The target is a bacterial phosphoenolpyruvate--glycerone phosphotransferase.

Target sequence: MFKKENSYSKIKKIMKSIVKELEEKRDYLNRLDGEIGDGDHGRTITNAFKKAQEVLLESESGREDEARLSCENADLGTLLKGIGRTIAFSTGAAAGPLYGTAFIEAGKATEGKEELQLEDWAKLTEAAEAGIIKRGRGKVGEKTMLDTLHPMVEALKEMLAQNKPLKEALRRAKEAAREGMESTREMVSKRGRSSRLGERTKGHIDPGAASTYYIIEAIIGTCLQIW

Starting nanobody, numbered sequentially along the chain: EVQLVESGGGLVQPGGSLRLSCTASGMISNLYIMGWYRQAPGNQRELAATIASDGSTNYADSVKGRFTISRDKNTVYLQMNSLKPEDTAVYYCHLSMLISLFKPETYWGQGTQVTVSS

All structures and binding effects described here were computed, not measured.

The first trial, N30R in the binder's CDR1, was level with the starting design by the score. N30 had only grazed the target's K51, whereas the longer, positively charged arginine formed a salt bridge with the target's E58. Exposed ion pairs often gain little because water already stabilizes both partners, which may have been the case here. The starting design remained the running best.

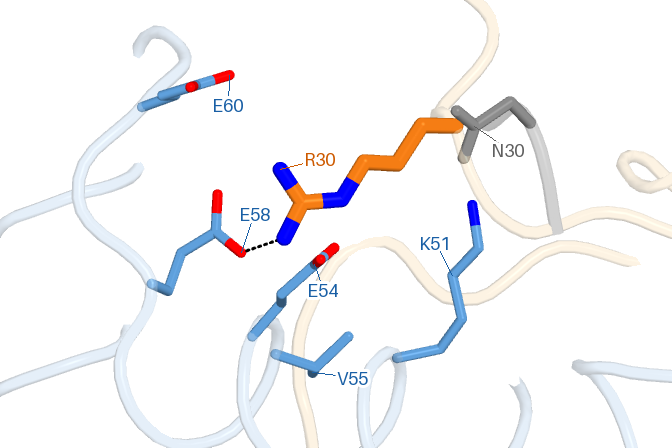
N30R is shown with the old side chain in gray, the new one in orange and target residues, including K51 and E58, in blue. Here and below, any dashes link polar atoms that lie close in one sampled model; only those that persist from model to model count as bonds in the text.

S56T, in CDR2, was superior by the score and became the running best. Serine had rested against G92 in a target loop and hydrogen-bonded to its backbone. Threonine kept the packing but not the bond, so the contacts do not explain the gain, although its extra methyl group may have steadied the local structure.

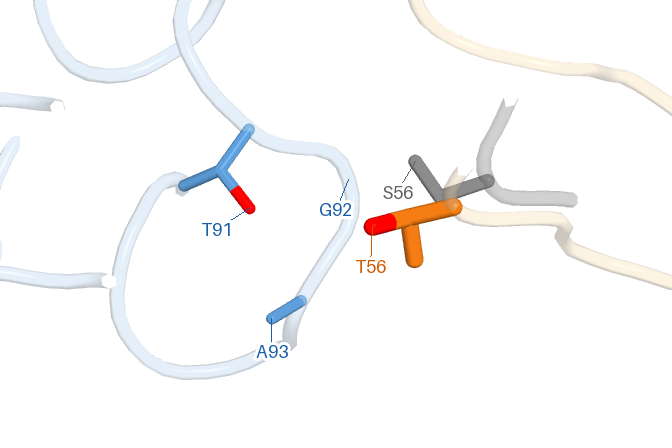
S56T is shown beside the target's T91, G92 and A93.

Next came D54N, also in CDR2, which proved far inferior by the score. In the running best, the binder's D54 packed against the target's T91 and hydrogen-bonded to both T91 and the G92 backbone. With asparagine, the binder could not be placed reliably. The two side chains are similar in size, so the charge or the second accepting oxygen of aspartate probably mattered.

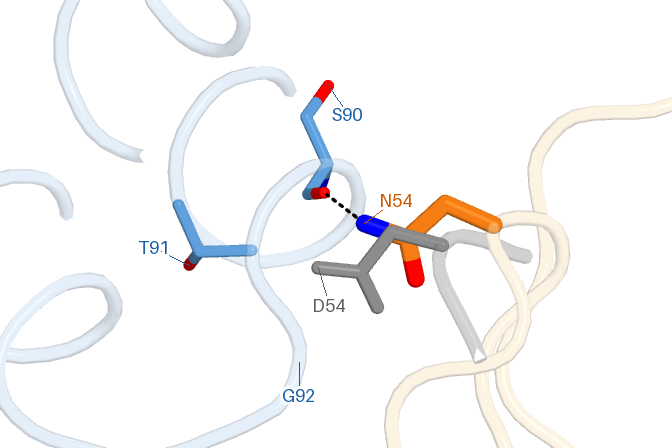
D54N is shown with the target's S90, T91 and G92.

In CDR3, L98Y scored as inferior to the running best. Leucine had lain against R85, T86 and F89 on a target helix, while the tyrosine variant yielded no trustworthy model of the complex. A rigid ring with a polar tip may have been a poor substitute for a compact, branched side chain.

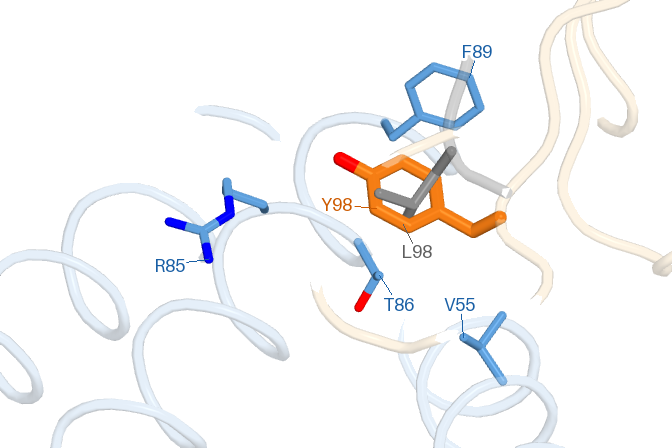
L98Y appears among the target's V55, R85, T86 and F89.

The following trial paired I33L in CDR1 with S53G in CDR2, and by the score it was far inferior. I33 had packed against the target's F89, which S53 only brushed, and the variant's position on the target was uncertain. Leucine's different branching could have spoiled the fit, or glycine could have loosened CDR2, but the trial did not separate these possibilities.

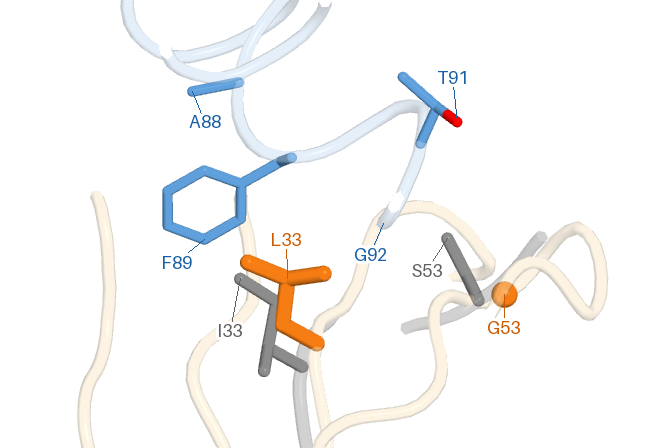
I33L and S53G are shown near the target's A88, F89, T91 and G92.

The score for D54R was far inferior to that of the running best. No dependable arrangement replaced the one in which aspartate bonded to the target's T91 and G92. Arginine is long and positive, and its side chain donates hydrogen bonds, so it was unlikely to stand in for a short acceptor.

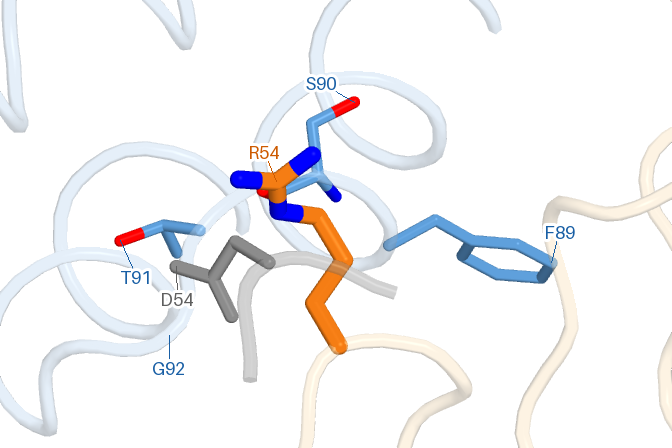
D54R is drawn against target residues F89 through G92.

L98K came out inferior by the score. Where leucine had packed against the target's R85, T86 and F89, lysine left the binding mode unresolved. Its positive charge could have been unwelcome near R85, though the earlier result with tyrosine suggested that losing leucine's shape was also costly.

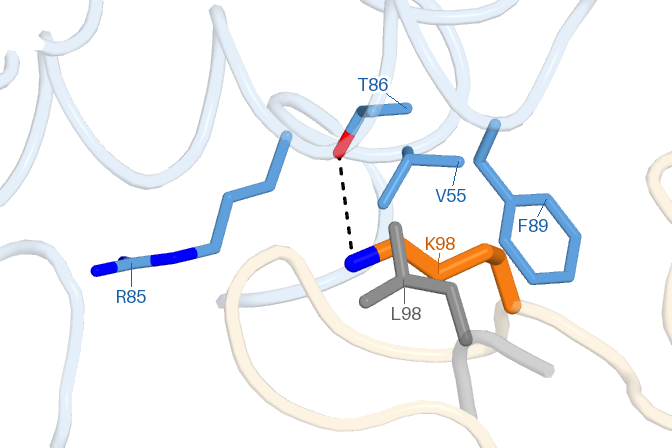
L98K is shown with the target's V55, R85, T86 and F89.

At the same position, L98F was far inferior by the score. Phenylalanine preserved the nonpolar character of leucine, yet it gave no convincing fit against the target helix. Hydrophobicity alone was apparently not enough, and the size and branching of leucine seemed to count as well.

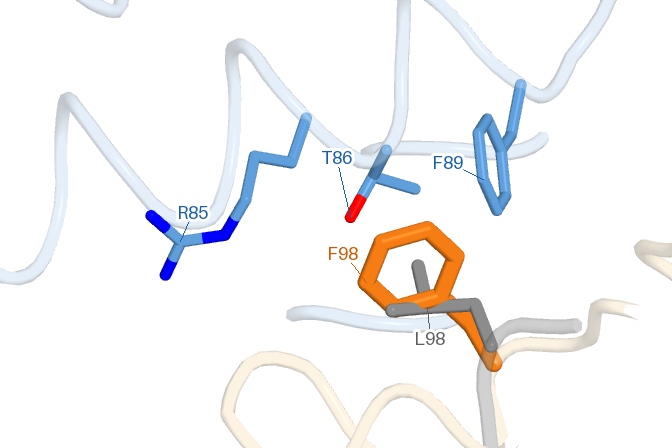
L98F appears beside the target's R85, T86 and F89.

With D54S, the design was far inferior to the running best by the score. Serine can form hydrogen bonds, but it is shorter than aspartate and uncharged, and this variant could not be positioned with confidence. Together with asparagine and arginine, it pointed to a specific need for the carboxylate next to the target's T91 and G92.

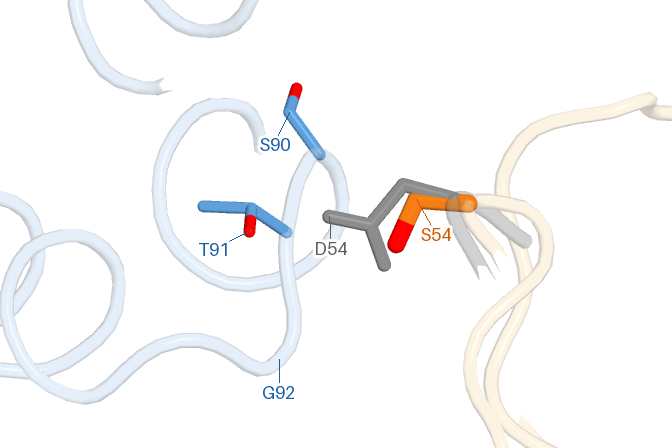
D54S is shown near the target's S90, T91 and G92, with the variant laid onto the earlier design's pose.

Two CDR3 changes, L98E and L101I, together scored as far inferior. L98 had covered the target's R85, T86 and F89, and L101 had packed against its V55 and G82. The model of the variant was too uncertain to show new contacts. Glutamate might have been expected to pair with R85, but it also put a charge where a nonpolar group had been, while isoleucine moved a branch closer to the backbone. Either change could have been responsible.

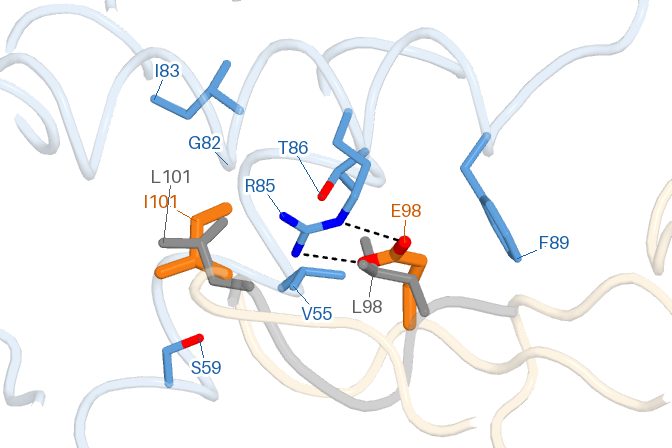
L101I and L98E are shown among the target's V55, G82, R85, T86 and F89.

Another CDR3 pair, S96V and I99K, was far inferior by the score. S96 had sat against the target's F89, while I99 made only glancing contact with its E64. No reliable complex emerged. Valine may have crowded F89, and any attraction between lysine and E64 did not rescue the design, but neither change was tested alone.

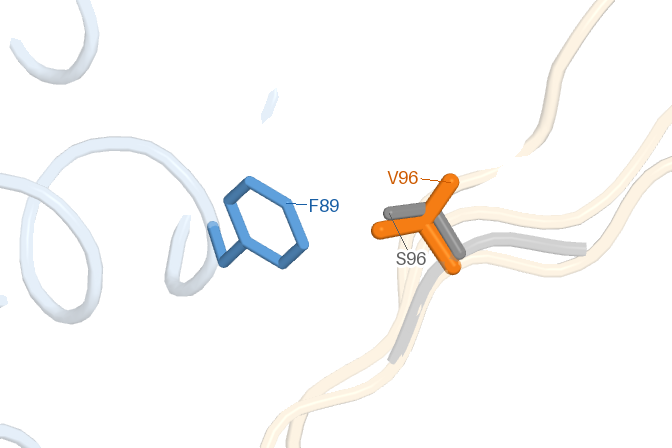
S96V is drawn next to the target's F89.

A52Y, in CDR2, was superior by the score. Alanine had scarcely reached the target's T91 and G92, whereas tyrosine packed against both and against F89, probably filling space that had been empty. Elsewhere, the binder's T56 gained a hydrogen bond to the G92 backbone, and its L101 gained packing against the target's L56 and a backbone hydrogen bond to the target's R85. The running best now carried S56T and A52Y.

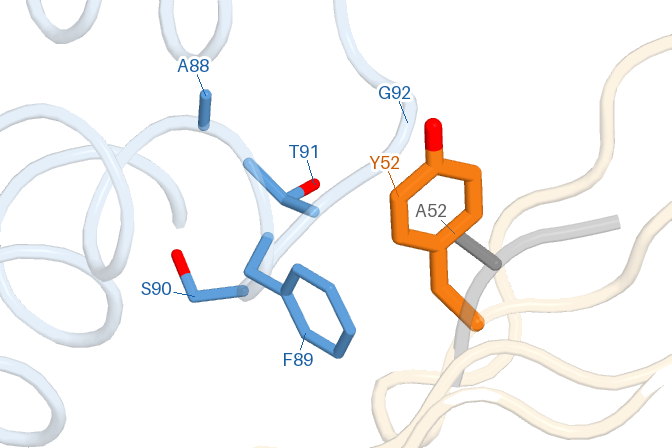
A52Y is shown along target residues A88 through G92.

Combining Y32L in CDR1 with L101N in CDR3 gave a design far inferior by the score. Position 32 only skimmed the target's F89 before and after. L101, however, had packed against the target's V55, L56, G82 and I83 and bonded to R85 through its backbone, while asparagine merely grazed A67 and S70. The binder shifted, its L31 losing the target's F89 and S90 and its Y52 losing F89. Removing a nonpolar anchor at 101 was a plausible cause, although Y32L may have contributed.

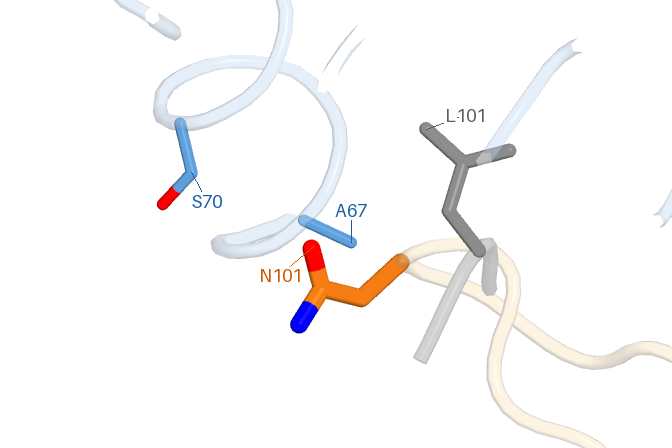
L101N is shown near the target's A67 and S70, with the old binder laid onto the new pose.

M97Q and P104V, both in CDR3, were together far superior by the score and joined the running best. Glutamine, like methionine before it, made little contact with the target's F89. Proline had packed against F89, and valine reached both F89 and R85. The binder's N58 also gained a hydrogen bond to the target's G92 backbone and its L98 gained packing on V55, while its L31 lost F89 and its L101 lost the target's L56. Replacing a rigid proline may have let CDR3 settle more closely, but the gain could be assigned only to the pair.

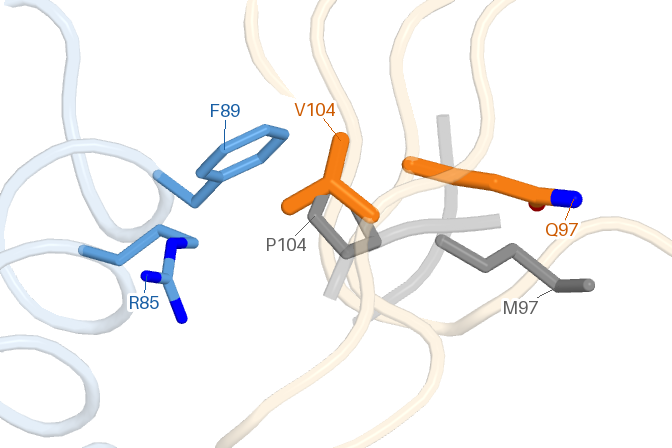
P104V and M97Q are shown with the target's R85 and F89.

The CDR3 changes S100L and L101N were inferior by the score and were not kept. Position 100 traded a faint contact with the target's V55 for an equally faint one with E58. Asparagine at 101 hydrogen-bonded to the target's S70 but gave up leucine's contacts with V55, G82, I83 and R85. The binder's F102 left the target's T78 and picked up V55, L56 and G82, apparently moving into the vacated space. This again suggested that the site preferred leucine, though L101N was never tested alone.

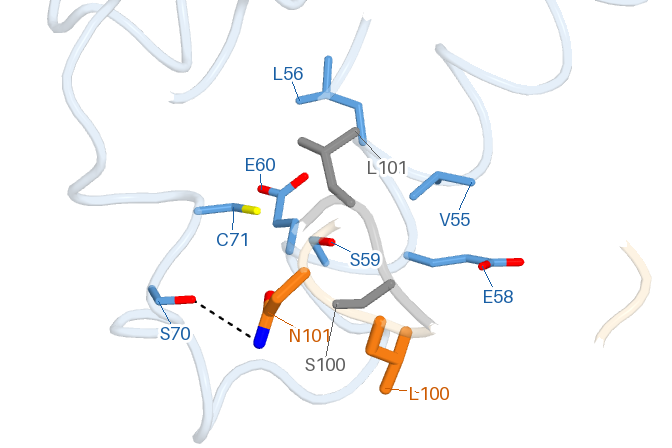
L101N and S100L appear among the target's V55, L56, E58, S70 and C71.

The best design overall carried A52Y, S56T, M97Q and P104V. It was far superior to the start by the score, and its interface was predicted with confidence.

Final sequence: EVQLVESGGGLVQPGGSLRLSCTASGMISNLYIMGWYRQAPGNQRELAATIYSDGTTNYADSVKGRFTISRDKNTVYLQMNSLKPEDTAVYYCHLSQLISLFKVETYWGQGTQVTVSS

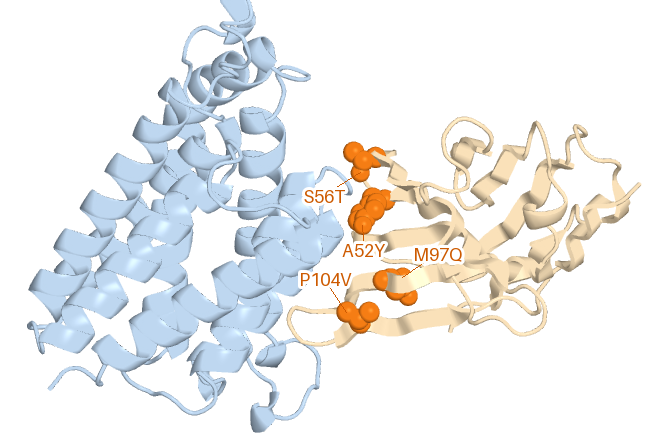
The whole final complex is shown with the target in pale blue, the binder in pale orange and the side chains that differ from the start as orange spheres.

The predictions favored a binder that surrounded the target's F89 with closely fitting side chains, here I33, Y52, S96, L98 and V104. Along the neighboring target loop at T91 and G92, they favored an aromatic ring at binder position 52, aspartate at 54 and threonine at 56, with N58 adding a bond to the loop's backbone. Against the target's helices they favored nonpolar groups: the binder's L98 on V55, R85 and T86, its L101 on V55, G82 and I83, and its F102 on the patch formed by S70, C71, A74, T78 and L79. Valine at 104 was favored in combination with glutamine at 97.

The changes to avoid, by these predictions, were replacing the binder's D54, putting a ring or a charge at 98 and, less certainly, making 101 polar. A salt bridge from position 30 brought no clear benefit. A large side chain helped where it met an uncovered surface, as at 52, while close substitutes were penalized at the already well-matched positions 54 and 98.